Biochemist: A tryptophan sits among the strand residues of this site, with aspartates for neighbours. The target is a bacterial DUF6984 domain-containing protein: MEFNKRPLTDDEANLLKILLANKKPQYAQLQTYFSDSVITLDDGGMGSFLFFNEKNEEDNLKIIPISEYQFNDKDDVPVLATLYSYSDGRLYELDIWKVDFSPLLTYPNKK

The starting binder is an antibody Fv: VH: QVQLVQSGAEVKKPGASVKVSCKAFGYNITSGRIHWVRQAPGQGLEWVGWILPQVGLRNYAQKFQGRVTMTRDTSISTAYMELSRLRSDDTAVYYCARALKFKRVLDIWGQGTMVTVSS VL: DIQMTQSPSSVSASVGDRVTIACRASESTIHFVNWYQQRPGKAPQLLIYADSYLHSGVPSRFSGSGSGTDFTLTINSLQPEDFATYYCQQYEGHRWTFGGGTKLEIK

Structure prediction before any mutation:
Amino acid sequence: MEFNKRPLTDDEANLLKILLANKKPQYAQLQTYFSDSVITLDDGGMGSFLFFNEKNEEDNLKIIPISEYQFNDKDDVPVLATLYSYSDGRLYELDIWKVDFSPLLTYPNKK
Amino acid sequence: QVQLVQSGAEVKKPGASVKVSCKAFGYNITSGRIHWVRQAPGQGLEWVGWILPQVGLRNYAQKFQGRVTMTRDTSISTAYMELSRLRSDDTAVYYCARALKFKRVLDIWGQGTMVTVSS
Amino acid sequence: DIQMTQSPSSVSASVGDRVTIACRASESTIHFVNWYQQRPGKAPQLLIYADSYLHSGVPSRFSGSGSGTDFTLTINSLQPEDFATYYCQQYEGHRWTFGGGTKLEIK
Repeated sequence: MEFNKRPLTDDEANLLKILLANKKPQYAQLQTYFSDSVITLDDGGMGSFLFFNEKNEEDNLKIIPISEYQFNDKDDVPVLATLYSYSDGRLYELDIWKVDFSPLLTYPNKK
Repeated sequence: QVQLVQSGAEVKKPGASVKVSCKAFGYNITSGRIHWVRQAPGQGLEWVGWILPQVGLRNYAQKFQGRVTMTRDTSISTAYMELSRLRSDDTAVYYCARALKFKRVLDIWGQGTMVTVSS
Repeated sequence: DIQMTQSPSSVSASVGDRVTIACRASESTIHFVNWYQQRPGKAPQLLIYADSYLHSGVPSRFSGSGSGTDFTLTINSLQPEDFATYYCQQYEGHRWTFGGGTKLEIK
């Protein structure tokens, strides 16, 4: 089965860096790894995606939320970014939930 | 009009299997996750799991791991839940529901399918 | 999994009353809680999402609030159609947890 794979954008890579730098305390020692390509979720422009992984359907590993980052979009609507992995550290999904379900207007800047 | 329509009520004996269907109208089931939630008579809501129809990924509650299988046929916009090795405490109404835009809310629910397991 | 504890398990109230339903998560994290209404014999319906946002078509007498582990649903000026069971719900690790429900009975 062919998936619509693509590389991370610069904005996505920066958000991923923020999330990986701020893992939840219980996952601070979890070593992570991920594919060089991702699959876009058509979530209405919020920007969520899956990390491509050929073994996803064969693994019986638990999915865990290893990092969360809350920010406000430029329209002041709250956004929750959540990084999910399998329990072995393989990245699974970067979820971006803008709570009113409108498109994400601006990615956060690291300051 | 967006809706989810489920298959009719089922009566099964212990040890049998049941397969419940959930057909989407007014939208494409690849546009979100489909969740299954059950409710035993007089009891609260219990999450069974979800399927991501776009790619076929699944996530099941631990309690159902090994007994539940969620599938889909995107060509007819239909999701399925099959529960095997039925026992009397599997008697419940089984709901399918759409997670709006892959997010944390179930905005559209099917009408429910009563599954009765009795000898 | 995170446990969601709802209280009270049931409540009787009169039309026009103010009713408050509580929900507590077993862990203190950044969470958004959703609320569902289930009328007798019907499927649940989304009422409030992300703690305090009303779903389309939900009357303004419903409100939600909370943070951390403590969340509330409030109904101002209770109406006869509000006779239902209310469930809180949270989401962690793509694994959903519902509260045990609060049955609201109209006197």

Structural biologist: Every structure and shift in binding here is computed, not measured. H: and L: mark the binder's heavy and light chains, target residues have no prefix, and numbering is sequential along each chain.

Biochemist: Suppose the first round brings H:L100Y, H:K103M and H:R104I. Is this a poorer binder?

Structural biologist: Yes, a far poorer one is predicted. In the starting CDR-H3, H:L100 rests against F101, while H:R104 hydrogen-bonds to T82 and touches that tryptophan, W97. H:K103 forms salt bridges with D43 and D95, hydrogen-bonds to S48 and the I96 backbone, and lies against M46, W97 and F101. The variant cannot be placed reliably, and no single change can be blamed.

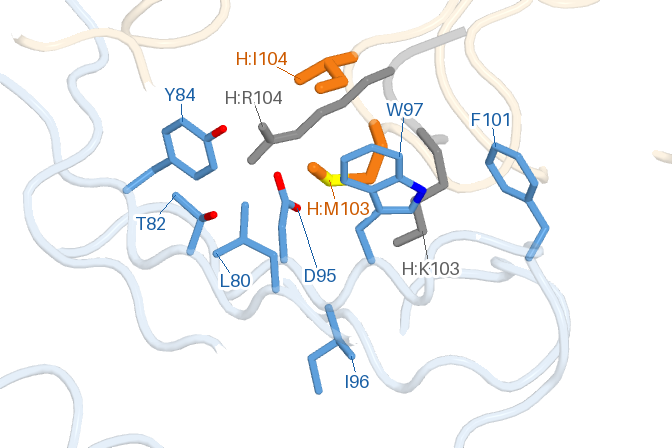
H:K103M and H:R104I near T82, D95 and W97, with old side chains gray, new ones orange and target residues blue. Throughout, dashed lines are the polar contacts of just the one model drawn; some don't hold up in repeat predictions, and the text doesn't count them.

Biochemist: Is H:K103I alone tolerated without loss of affinity?

Structural biologist: No, predicted affinity falls sharply. No dependable pose emerges, but isoleucine cannot supply lysine's salt bridges or side-chain hydrogen bonds, which probably matters.

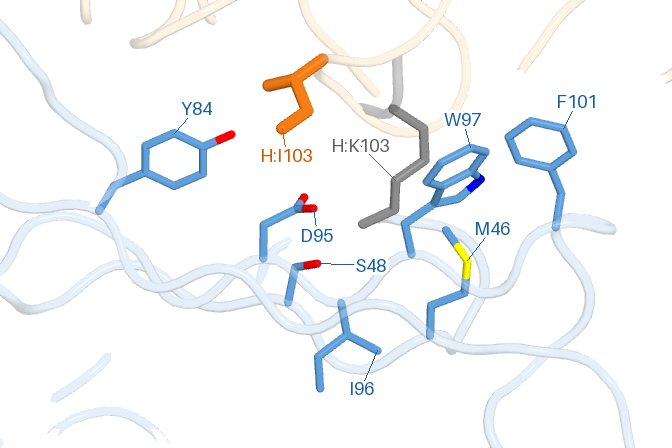
H:K103I beside S48, D95 and W97.

Biochemist: Does H:K103P strengthen the hold?

Structural biologist: No, modelled binding is far weaker, and the pose is uncertain. Proline removes the charge and may also distort the loop.

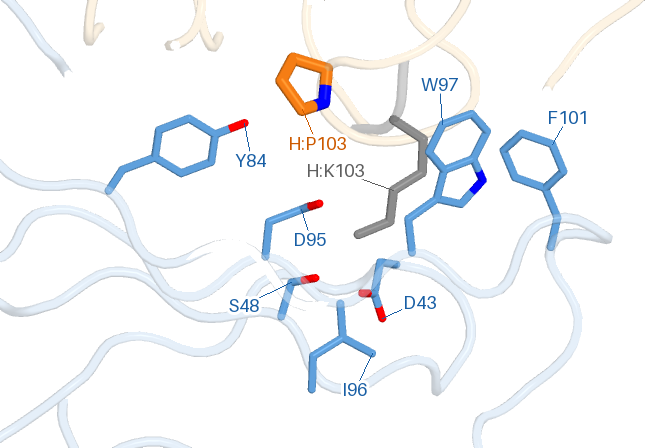
H:K103P near D43 and D95, with the variant laid onto the earlier pose.

Biochemist: Do H:L57Q and H:K103M give better affinity than the working design has?

Structural biologist: No, poorer affinity is expected. In CDR-H2, glutamine trades leucine's contact with N56 for a hydrogen bond to Y92, which both touch. Methionine still meets M46, W97 and F101 but loses lysine's polar bonds, suggesting that packing alone is insufficient there.

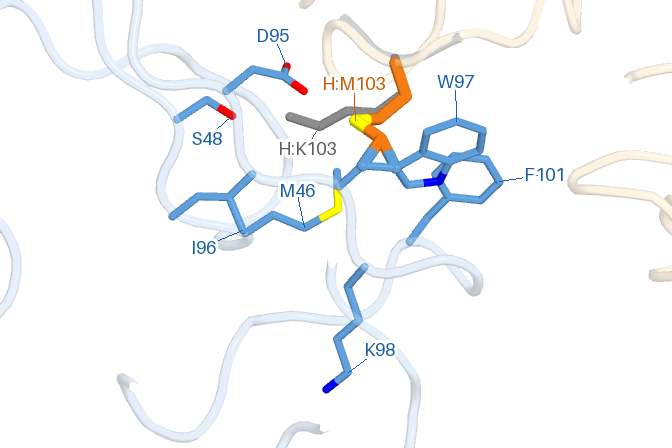
H:K103M among M46, W97 and F101.

Biochemist: After H:R33K, H:K101F and H:K103M, is binding more or less avid?

Structural biologist: Much less avid, by prediction. Originally, H:R33 in CDR-H1 pairs with E93, and H:K101 touches D43, M46 and F101, hydrogen-bonding to the F101 backbone. Without a trustworthy new pose, I cannot tell which contacts survive.

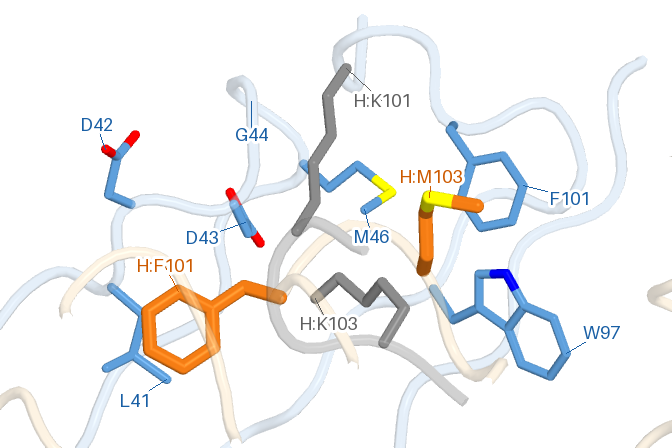
H:K103M and H:K101F near D43, M46 and F101.

Biochemist: Are H:K103L, L:Y53I and L:H94R likely to hurt the interaction?

Structural biologist: Yes, the predicted damage is large. Beforehand, L:Y53 in CDR-L2 touches V99, and L:H94 in CDR-L3 meets Y84 and hydrogen-bonds to E93. The new arrangement is unresolved. Losing H:K103 could suffice, so the light-chain changes cannot be judged.

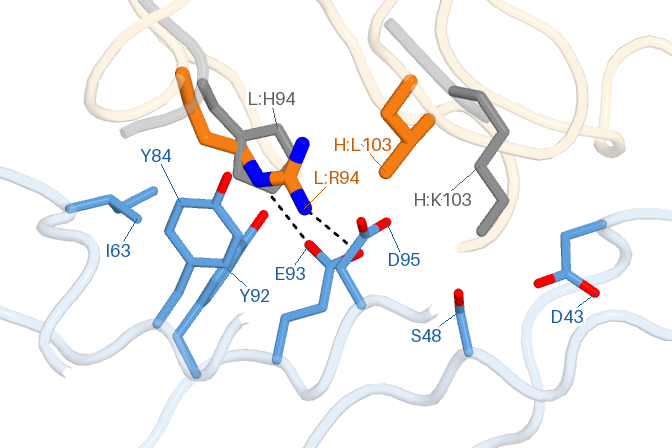
H:K103L and L:H94R near Y84, E93 and D95.

Biochemist: Suppose H:K101R, H:K103R and H:R104G are present. Does binding suffer?

Structural biologist: Yes, it is computed to weaken. H:R101 keeps the backbone hydrogen bond, but H:G104 has no stable contact. H:R103 retains the D95 salt bridge while losing D43, S48 and I96. Elsewhere, L:H31 gains a hydrogen bond to Y84, and packing on V99 and F101 thins. Positive charge alone may not replace lysine's fit, though this round does not isolate that.

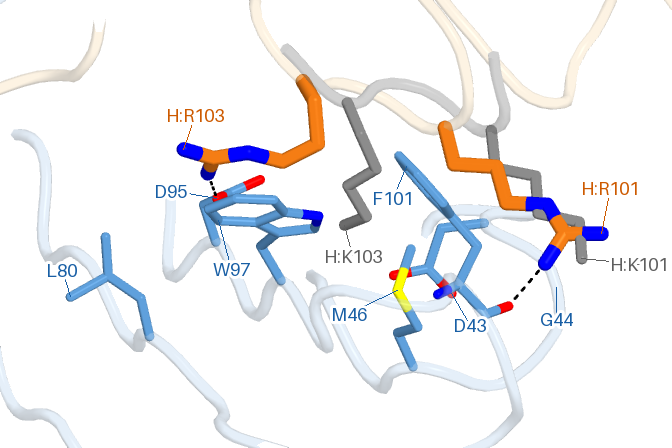
H:K103R and H:K101R near D43, D95 and F101.

Biochemist: Is L:F32Y tolerated?

Structural biologist: Yes, and predicted affinity even improves, so it enters the working design. This CDR-L1 ring stays against W97 and V99 and leaves L80. The added hydroxyl shows no hydrogen bond to the target, so the contacts do not explain the gain.

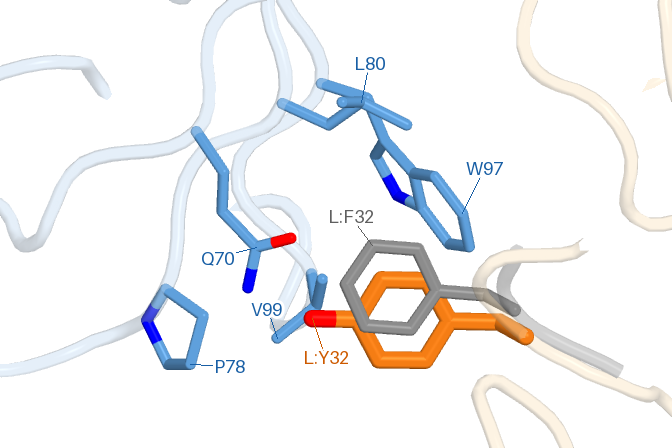
L:F32Y beside L80, W97 and V99.

Biochemist: Do H:R33Y, H:L100K and L:E92Y strengthen the hold?

Structural biologist: Yes, modelled binding strengthens, and all three carry forward. H:Y33 exchanges the E93 salt bridge for a hydrogen bond to the target's Y92. H:K100 rests on F101 as leucine does. In CDR-L3, L:E92 pairs with K24 but sits near negatively charged E68, whereas tyrosine lies against P65. Relief of that repulsion may help, but the credit belongs to the set.

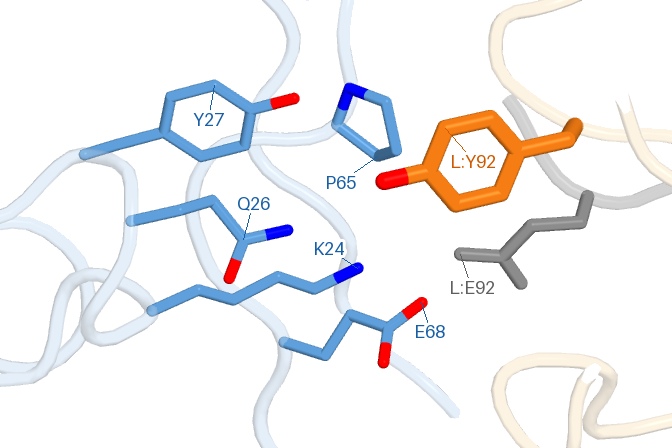
L:E92Y near K24, P65 and E68.

Biochemist: Does H:K101L improve on the working design's affinity?

Structural biologist: No, computed affinity is about equal, and lysine stays. Leucine keeps D43, M46 and F101 but gives up G44 and the backbone hydrogen bond, which therefore seem dispensable.

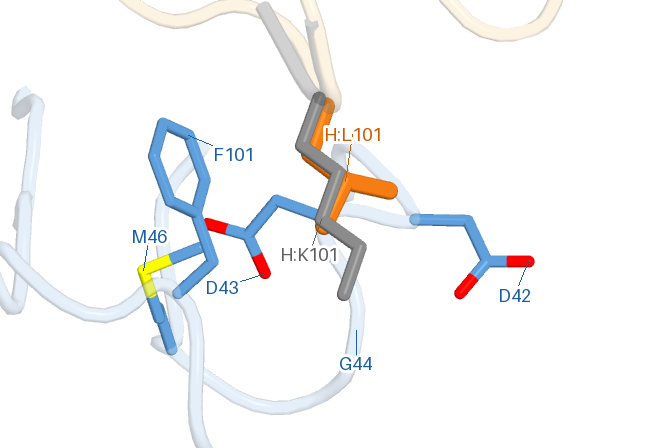
H:K101L beside D43, M46 and F101.

Biochemist: With H:K103P in this updated design, is binding more or less avid?

Structural biologist: Far less avid, the prediction says. Proline holds none of lysine's contacts. H:K101 picks up bonds to D43 and S48, and H:S31 to D42, apparently without compensating.

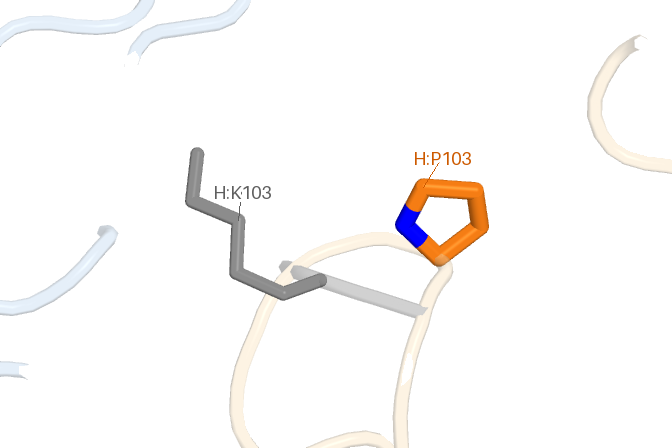
H:K103P, with the old binder laid onto the new pose and no target residue close enough to draw.

Biochemist: Is L:G93Y likely to hurt?

Structural biologist: No, predicted binding stays about the same, and glycine remains. From CDR-L3, glycine only grazes I63, P65 and Y84, while tyrosine reaches K62 and I64. H:R58 gains backbone hydrogen bonds, but H:L52 leaves L50 and H:R104 leaves W97, so gains and losses may cancel.

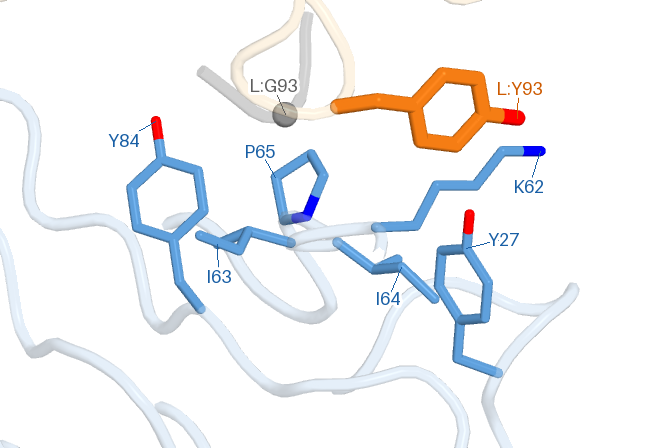
L:G93Y near K62, I64 and P65.

Biochemist: Suppose the change is H:K103F. Is the binder poorer?

Structural biologist: Yes, it is predicted to be. The ring meets W97 and F101 but cannot reproduce lysine's polar bonds. H:K101 pairs with D43 instead, while H:Y33 loses its hydrogen bond. Again, hydrophobic contact seems an incomplete substitute.

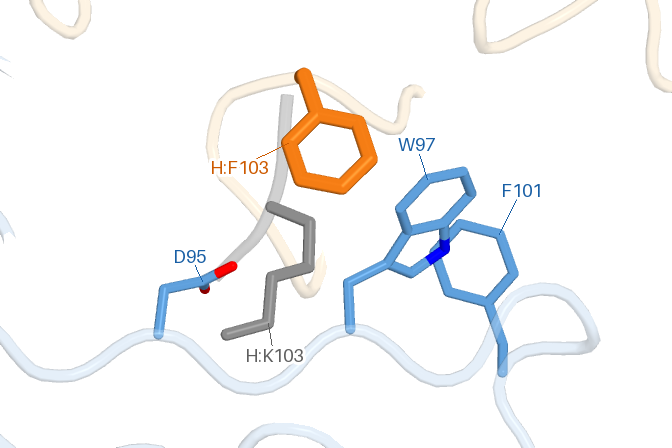
H:K103F near D95, W97 and F101, with the old binder laid onto the new pose.

Biochemist: Are L:Y91F and L:G93A tolerated without loss of affinity?

Structural biologist: Yes, expected affinity even rises, and both are kept. Glancing CDR-L3 contacts become firmer, with L:F91 against Y84 and L:A93 against P65. Removing a hydroxyl and adding a methyl plausibly improves the nonpolar fit, though neither change is seen alone.

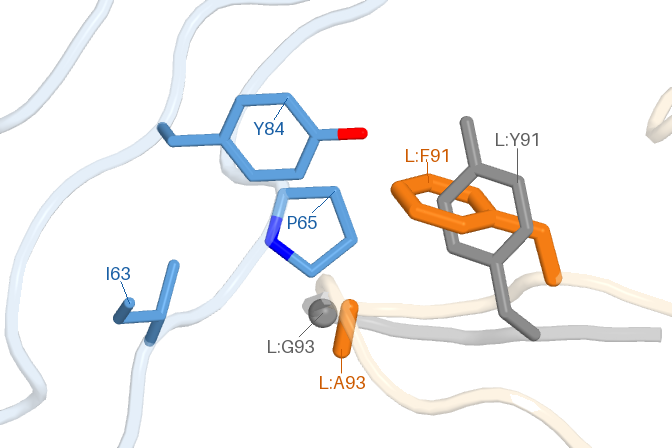
L:G93A and L:Y91F beside I63, P65 and Y84.

Biochemist: Do H:K103P and L:I30S tighten the hold?

Structural biologist: No, computed binding is far weaker. Proline merely brushes D95, and serine in CDR-L1 loses isoleucine's contact with Q70. H:R104 takes up a salt bridge with D95, but that apparently cannot replace the lysine's network.

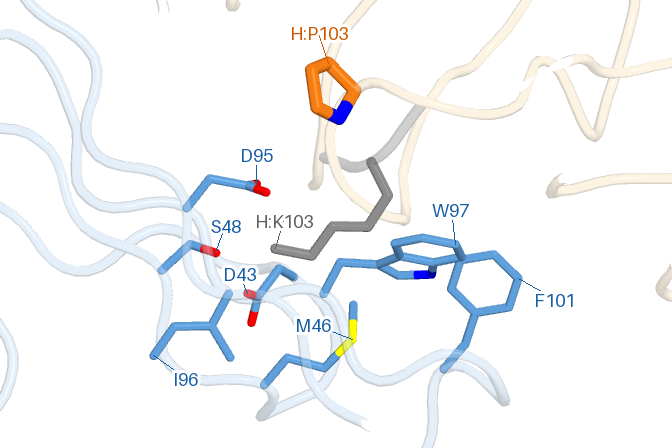
H:K103P near D43, S48 and D95.

Biochemist: Which design is best overall?

Structural biologist: The one carrying H:R33Y, H:L100K, L:F32Y, L:Y91F, L:E92Y and L:G93A. It is predicted to bind far better than the start, with a confidently modelled interface: VH: QVQLVQSGAEVKKPGASVKVSCKAFGYNITSGYIHWVRQAPGQGLEWVGWILPQVGLRNYAQKFQGRVTMTRDTSISTAYMELSRLRSDDTAVYYCARAKKFKRVLDIWGQGTMVTVSS VL: DIQMTQSPSSVSASVGDRVTIACRASESTIHYVNWYQQRPGKAPQLLIYADSYLHSGVPSRFSGSGSGTDFTLTINSLQPEDFATYYCQQFYAHRWTFGGGTKLEIK

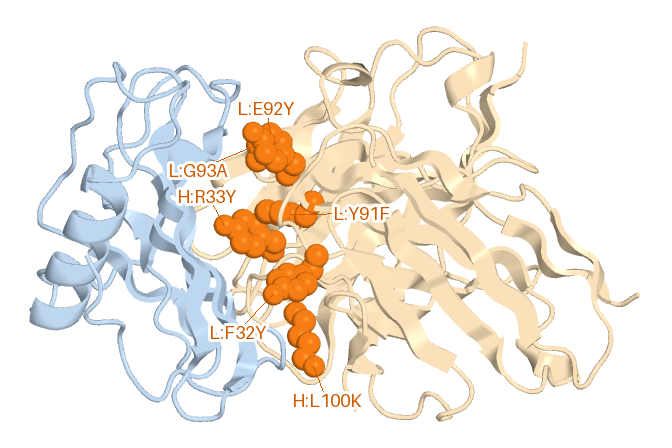
The final complex, with the target pale blue, the binder pale orange and side chains that differ from the start as orange spheres.

Biochemist: What does this target want from a binder?

Structural biologist: Above all, the predictions favor lysine at H:103, its amine suited to D43, D95, S48 and the I96 backbone, and its carbon chain to M46, W97 and F101. Around it they favor broad packing: H:F102 against L41 to D43, H:V105 and L:Y49 on F101, and tyrosine at L:32 against W97 and V99. As combinations, they favor L:F91 with a small L:A93 over Y84 and P65, and uncharged L:Y92 with H:Y33 and H:K100. Leucine at H:101 and tyrosine at L:93 are tolerated but bring no advantage. What they disfavor is replacing H:K103, since every variant that does so fares worse, whether it carries a hydrophobic residue, proline or, alongside other changes, arginine.